Scientist: How does a nanobody grip a helical surface where tyrosines and leucines, which favor burial, lie among acidic side chains that need water or a polar partner? The target is an addiction module antidote protein.

Target sequence: MKKSVSYKDYLSKSLKDPSAAAEYLNAALEEGNEAFTLALKDVVKALGGSVSHIASQANLNRESLYKTLSVKGNPHLRGLNAIIKSLGLQLHITPRP

Starting nanobody, numbered sequentially along the chain: QVQLVESGGGLVQAGGSLRLSCAASGSISRIFSMGWYRQAPGKERELVAAIRLRSGTPYYADSVKGRFTISRDNAKNTVYLQMNSLKPEDTAVYYCAANVVAQSGLYWGQGTQVTVSS

Predicted starting complex, target first:
């Protein structure tokens, strides 16, 4: 059993706060779509509680959800919205400066 | 790549204060949070404090709440750990660490020794 503080242990604790999760996702989106997709996977693991529940809300099985959230994944907008809402989060569009 | 450089460690008597600094360079736009871990001889490395860089929201381990304050200076890409009311139990190597968005693992500094004498 590992005894060290790992990236996943720290990150999981941080991302249980919905405001931290939103901040993380917004930062990742500024870097690009691939970073956003991977960050969403991290948030799903931390906030979702049950991956099966999130997958069901997005009309996916568990394996398909993880593939959708991989670097090669490309979620449909409806699926993305469903995942975001099931995590207690909301998408907003703001003008660029 | 992110590089982290700590400073501010040293020897101090119990009840004293120290301020640690950690300057970040490289791909700093991707850093989500920075913080401090410590490792005493024979013990596991433990999270002491962290700060989310965009919001400034801090986190503290229970063992340091009320005594340590983490802060950041956006212009210098630097975080600080103000350590007050130091105890011998705070003696450790203190490591700066950074979480990068959507990347596994932490970036680490080389560490700075803090020694608190009785």
């Amino acid at each position: 059993m590992k005894k060290s503080v790992s990236y996943k242990d720290y990150l999981s604790k941080s991302l249980k706060d919905p405001s931290a999760a939103a901040e993380y996702l917004n930062a990742a989106l500024e870097e690009g779509n691939e970073a956003f997709t991977l960050a969403l996977k991290d948030v799903v693991k931390a906030l979702g509680g049950s991956v099966s529940h999130i997958a069901s809300q997005a009309n996916l099985n568990r394996e398909s959800l993880y593939k959708t959230l991989s670097v090669k994944g490309n979620p449909h907008l409806r699926g993305l919205n469903a995942i975001i809402k099931s995590l207690g989060l909301q998408l907003h569009i703001t003008p660029r400066p | 790549q992110v590089q982290l450089v700590e400073s501010g460690g040293g020897l101090v008597q119990a009840g004293g204060s120290l301020r640690l600094s950690c300057a970040a360079s490289g791909s700093i736009s991707r850093i989500f949070s920075m913080g401090w871990y410590r490792q005493a001889p024979g013990k596991e490395r433990e999270l002491v404090a962290a700060i989310r860089l965009r919001s400034g929201t801090p986190y503290y381990a229970d063992s340091v709440k009320g005594r340590f304050t983490i802060s950041r200076d956006n212009a210098k890409n630097t975080v600080y750990l103000q350590m007050n009311s130091l105890k011998p139990e705070d003696t450790a190597v203190y490591y700066c660490a950074a979480n990068v968005v959507a990347q596994s693992g932490l970036y680490w500094g080389q560490g700075t020794q803090v020694t608190v004498s009785s």

Colleague: It has to match nonpolar patches without stranding charges. Every structure and effect on binding here comes from computation, not experiment. Each mutant is compared with the template, the best design so far.

Scientist: Binder R30 in CDR1 rests against target E31, while R54 in CDR2 contacts target E23 and A27 and forms a salt bridge with E30. What do R30F and R54S do together?

Colleague: The mutant ranks worse, and its placement on the target is uncertain. Removing two positive charges beside an acidic patch may hurt, but neither substitution can be singled out.

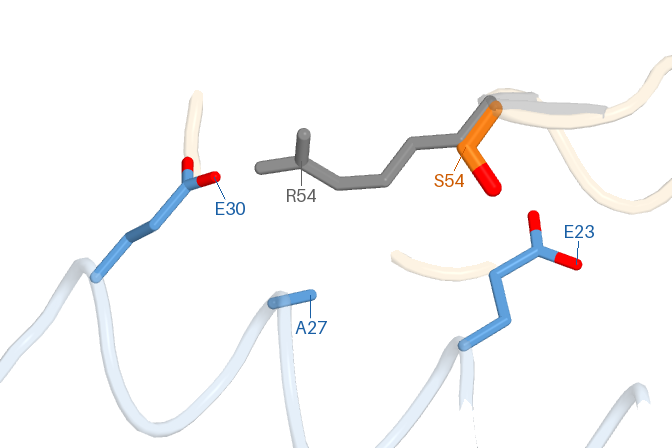
R54S laid onto the template's pose near target E23, A27 and E30, with the old side chain gray, the new one orange and target residues blue. Only one of the repeated predictions is pictured each time, with dashes for its possible hydrogen bonds; the description keeps to bonds found in a majority of the models.

Scientist: Binder F32, also in CDR1, lies against target E23 and Y24. What about F32D?

Colleague: It is predicted to destabilize the complex severely, and no reliable binding mode emerges. Aspartate probably loses the ring's packing while bringing negative charge near target E23.

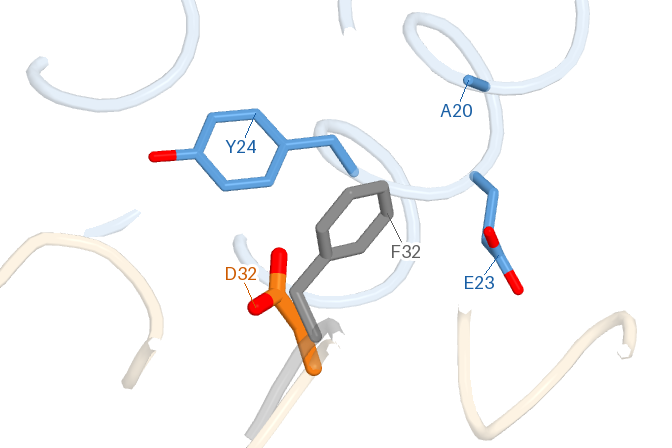
F32D with target A20, E23 and Y24.

Scientist: And F32L, putting leucine in place of that same ring?

Colleague: That ranks far worse, with no dependable pose. Hydrophobicity alone seems insufficient, so the ring's size and flat shape probably matter.

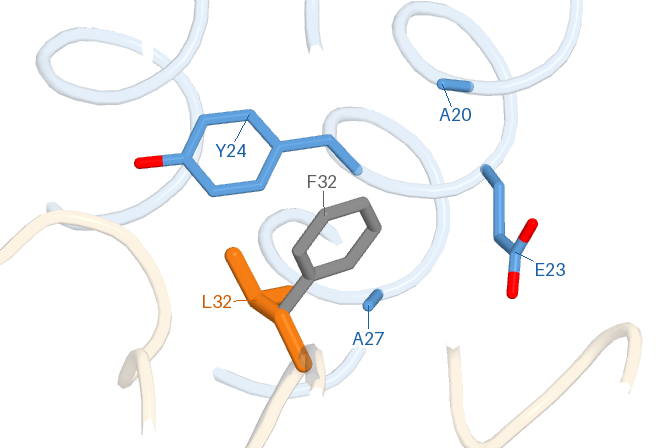
F32L laid onto the template's pose near target A20, E23, Y24 and A27.

Scientist: Binder A50 in CDR2 meets target Y10, and G105 in CDR3 grazes target Y7. How do A50G and G105T fare?

Colleague: The pair is predicted to diminish binding. Glycine loses steady contact and threonine only grazes target Y7, though binder R45 now reaches target V5. The missing methyl against the tyrosine is a plausible cost.

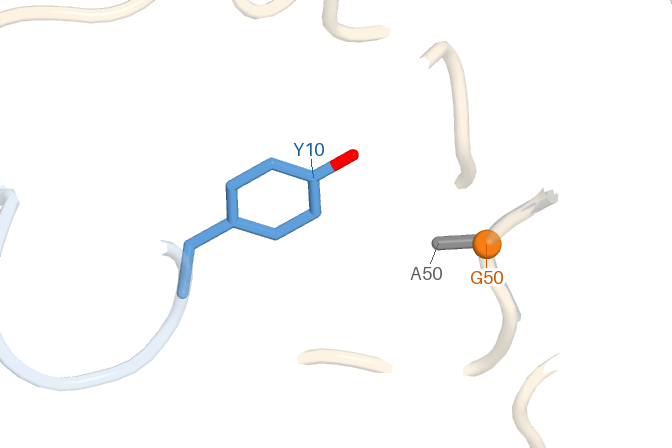
A50G with target Y10.

Scientist: Take S29F, F32Y and N99R. Binder S29 hydrogen-bonds to target E31, F32 sits on target E23 and Y24, and N99 in CDR3 touches target Y7.

Colleague: This mutant is predicted to be strongly deleterious, and its docking is unresolved. Three bulkier side chains may crowd the interface, so tyrosine's hydroxyl cannot take the blame alone.

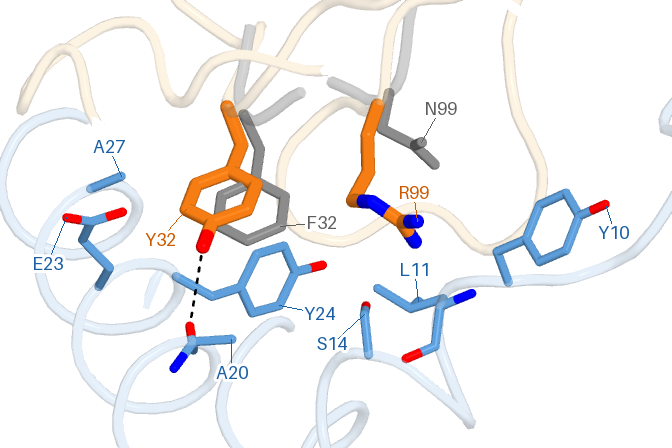
F32Y and N99R with target Y10, L11, Y24 and neighbors.

Scientist: Binder L106 in CDR3 leans on target Y7. What happens with L106D?

Colleague: It is predicted to be neutral. Aspartate still touches target Y7, which gains contacts with binder S33, M34 and Y37. Those may offset the loss of leucine's nonpolar surface.

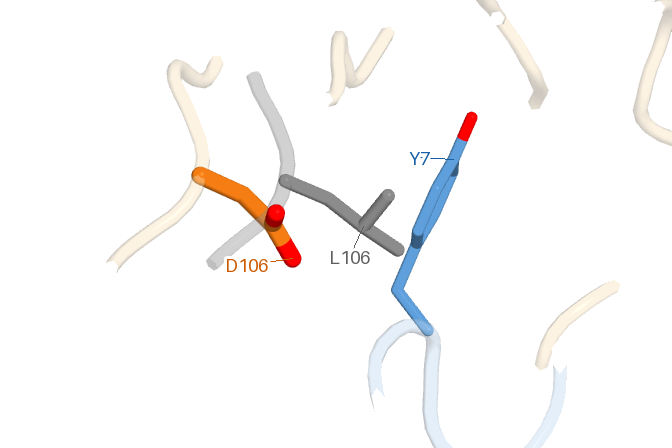
L106D with target Y7.

Scientist: What about R30N, S55L and N99S? Binder R30 touches target E31, S55 in CDR2 hydrogen-bonds to target E23, and N99 meets target Y7.

Colleague: Together they rank worse. Binder N30 and S99 gain hydrogen bonds to target E31 and Y7, respectively. Leucine packs against target S19 and E23 and keeps the backbone bond, but loses serine's side-chain bond, while binder R54 leaves target A27. Those losses may outweigh the gains.

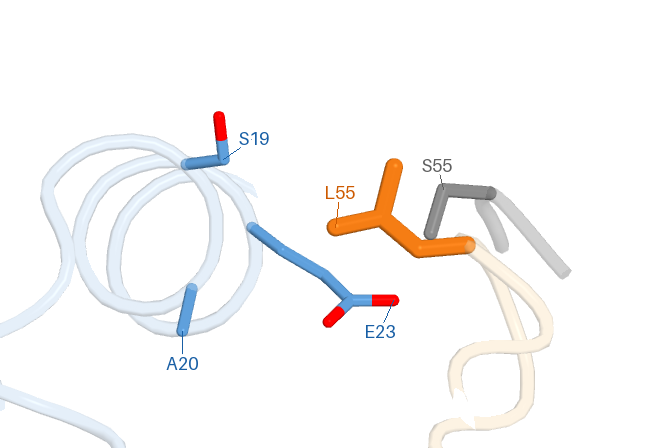
S55L with target S19, A20 and E23.

Scientist: And R30A alone, shortening the side chain that rests on target E31?

Colleague: It is predicted to stabilize the complex, and joins the template. Alanine still touches target E31. The arginine had no salt bridge there, so perhaps its flexible length was a cost without a return.

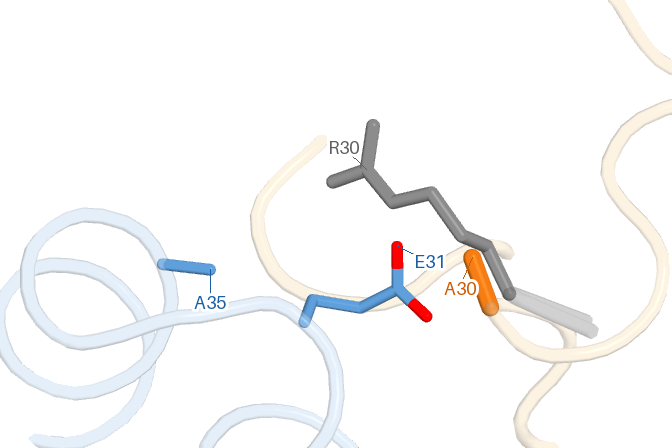
R30A with target E31 and A35.

Scientist: Consider R54K, A102S and Q103R. Binder R54 contacts target E23 and A27. In CDR3, A102 touches target A35 and bonds through its backbone to target Y24, while Q103 has no steady partner.

Colleague: Binding is predicted to diminish. The pose shifts, lysine keeps only its packing on target E23, and binder R52 loses its own packing there. Serine merely brushes target A35, and R103 finds no lasting contact. Lost backbone hydrogen bonds at 54 and 102 may contribute.

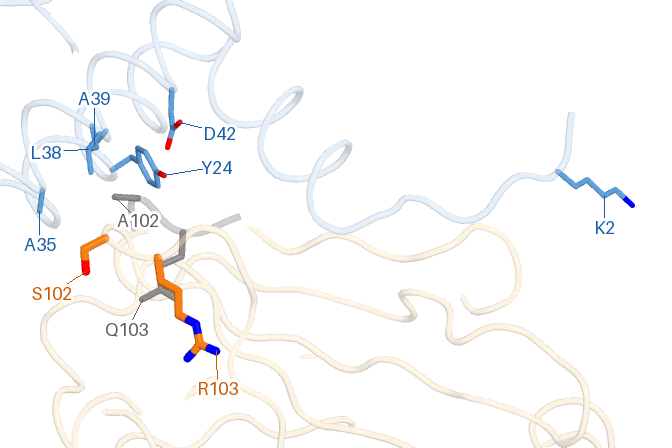
A102S and Q103R with target Y24, A35, L38 and D42.

Scientist: In this template, binder N99 only grazes target L11, and L106 has no consistent contact. What do N99I and L106P do?

Colleague: They are predicted to boost binding, and both carry forward. Isoleucine packs against target Y10 and L11, and proline against Y7. Binder F32 gains target S14 and A20, and binder E46 reaches target S4. Better nonpolar packing seems to outweigh the backbone bonds that binder R54 and S55 lose to target E23.

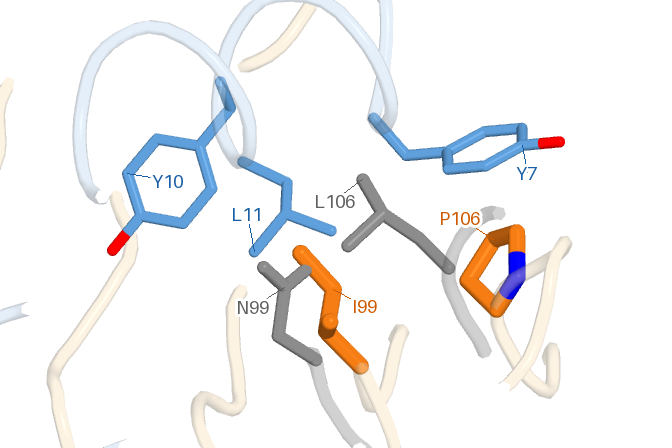
N99I and L106P with target Y7, Y10 and L11.

Scientist: Binder I99 now covers target Y10 and L11, and V100 skims target Y24. What about I99Y with V100T?

Colleague: The mutant ranks worse. Tyrosine packs on target Y7 instead, which threonine grazes. The backbone bonds to target E23 return, but binder F32 loses target S14 and binder S104 loses its bond to Y7. Tyrosine may fit isoleucine's spot poorly, though V100T could contribute.

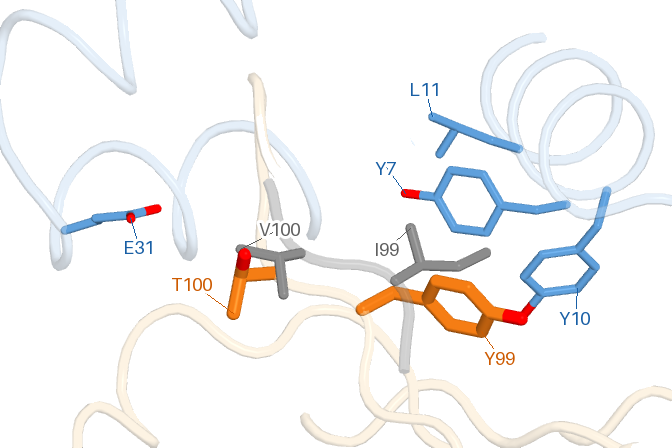
I99Y and V100T with target Y7, Y10, L11 and E31.

Scientist: Binder F32 now nestles among target L11, S14, A20 and Y24. How does F32M do?

Colleague: It is predicted to be highly deleterious, leaving no trustworthy pose. Flexible methionine, like leucine, probably cannot reproduce the ring's broad, rigid face.

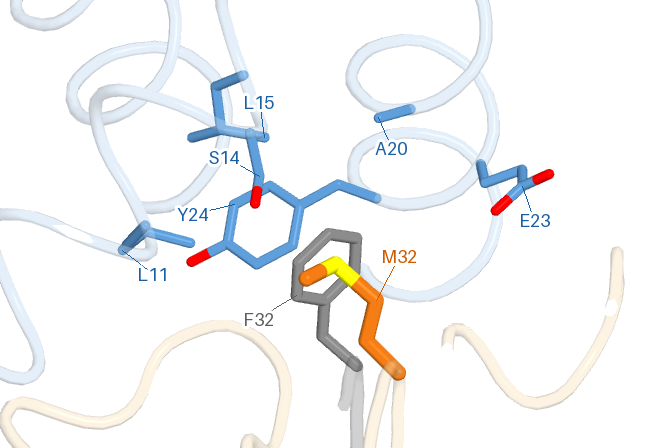
F32M with target L11, S14, A20 and Y24.

Scientist: Then take F32Q, S55D and S104I. Binder F32 occupies that pocket, S55 hydrogen-bonds to target E23, and the backbone of S104 in CDR3 bonds to target Y7.

Colleague: They rank far worse, and the binder cannot be placed with confidence. Losing the ring could suffice, judging by the single substitutions, and aspartate may also repel target E23.

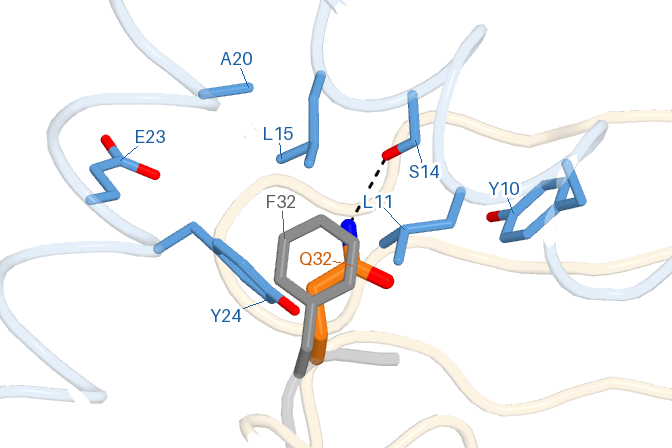
F32Q with target L11, S14, A20 and Y24.

Scientist: What does A50I do, where the binder's alanine touches target Y10?

Colleague: The ranking is essentially unchanged. Isoleucine keeps that contact, but binder I99 loses target L11 and binder S104 loses its bond to target Y7. Extra bulk seems to fit at its neighbors' expense.

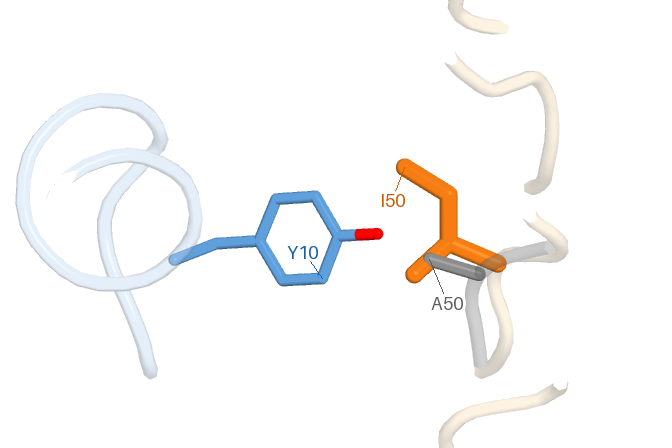
A50I with target Y10.

Scientist: Binder S33 in CDR1 and Y59 in CDR2 both touch target Y10, and S104 bonds to target Y7. What about S33D, Y59W and S104G?

Colleague: They are predicted to destabilize the complex greatly. Aspartate and tryptophan both contact target Y10, aspartate adding a hydrogen bond, and binder R52 bonds to target S14. But glycine only brushes target Y7, binder F32 loses target S14 and A20, and binder E46 leaves target S4. Unseating the phenylalanine may be the larger cost.

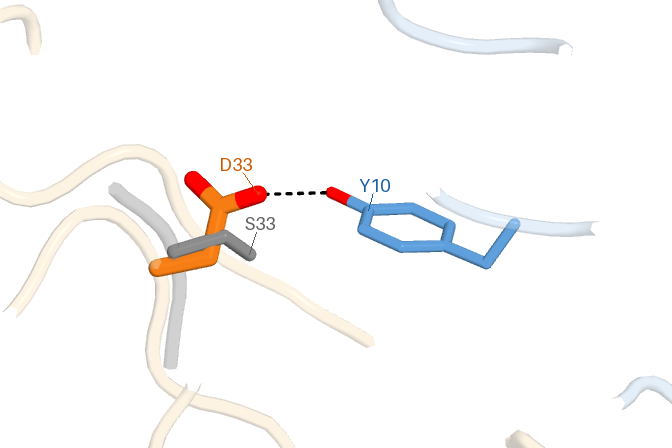
S33D with target Y10.

Scientist: And F32D, Y59L and S104G, changing the binder's pocket ring, that tyrosine on target Y10 and that serine bonded to target Y7?

Colleague: A steep drop in binding is predicted, with no credible pose. F32D alone did as much on the starting design, so this says little about the other two.

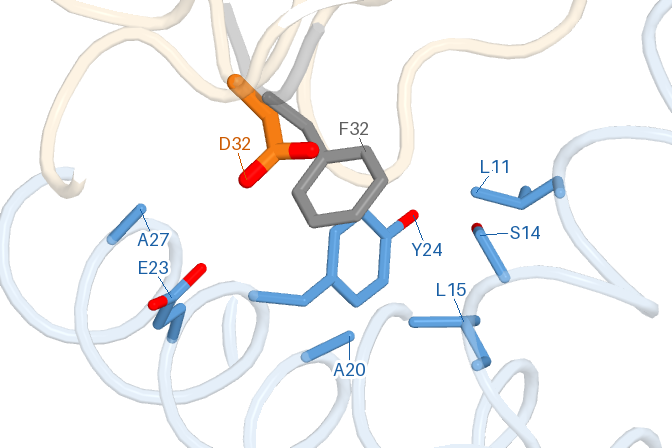
F32D with target L11, S14, A20, E23 and Y24.

Scientist: Consider M34V, R54Q and G105S. Binder M34 in CDR1 has no steady target contact, R54 touches target E23 and A27 and pairs with E30, and G105 skims target Y7.

Colleague: This combination is predicted to be beneficial, and all three enter the template. Valine has no steady contact, serine still skims target Y7, and glutamine keeps only target E23, on which binder R52 no longer packs. The contacts don't explain the gain, though the salt bridge to target E30 appears dispensable.

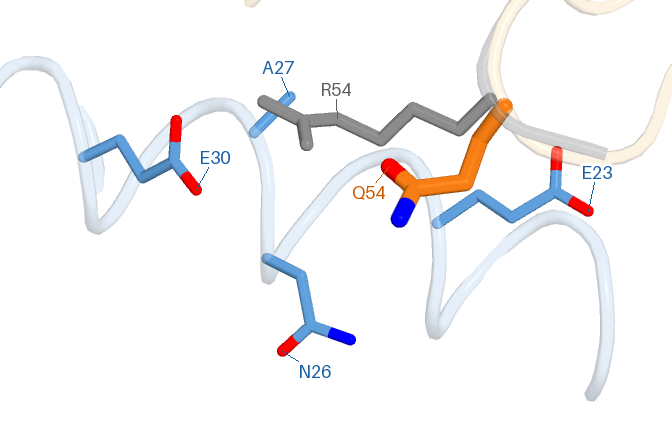
R54Q with target E23, N26, A27 and E30.

Scientist: Binder V101 in CDR3 sits against target Y24, A27 and A28. What about V101G?

Colleague: Its predicted effect is neutral. Glycine only grazes target Y24, A28 and A39. Binder S29 trades its bond to target E31 for packing on E30, binder F32 gains target E23, and binder E44 loses its bond to target S4. The new packing may compensate for the missing valine.

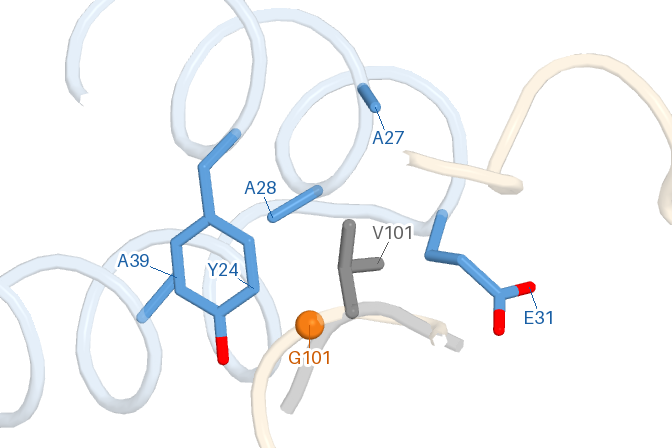
V101G with target Y24, A27, A28, E31 and A39.

Scientist: And S104E, where the binder's backbone hydrogen-bonds to target Y7?

Colleague: It ranks about level with the template, which stays. Glutamate makes only glancing contact with target Y7, suggesting that the bond contributes little.

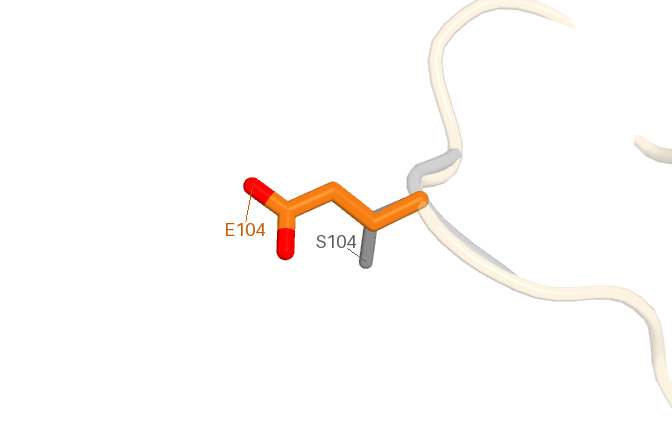
S104E, with no target residue close enough to draw.

Scientist: Which design comes out best overall?

Colleague: The one carrying R30A, M34V, R54Q, N99I, G105S and L106P. It ranks far better than the start, with moderate confidence in its predicted interface.

Final nanobody: QVQLVESGGGLVQAGGSLRLSCAASGSISAIFSVGWYRQAPGKERELVAAIRLQSGTPYYADSVKGRFTISRDNAKNTVYLQMNSLKPEDTAVYYCAAIVVAQSSPYWGQGTQVTVSS

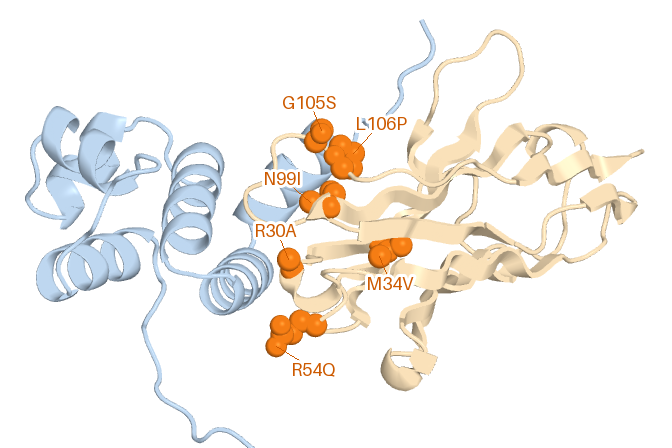
The final complex, with the target pale blue, the binder pale orange and side chains that differ from the start as orange spheres.

Scientist: So what does this target want from a binder?

Colleague: Above all, the predictions favor phenylalanine at binder position 32, against target L11, S14, A20 and Y24. They favor a compact nonpolar set around target Y7, Y10 and L11, with binder I99 and P106 adopted as a pair and alanine sufficient at 50. Along the acidic edge, alanine suits binder position 30, while binder R52 pairs with target D17 and E23, and S55 bonds to E23. Binder positions 101 and 104 look more forgiving. Avoid replacing F32 or loosening its packing, and don't assume that an extra hydrogen bond or salt bridge will improve predicted binding.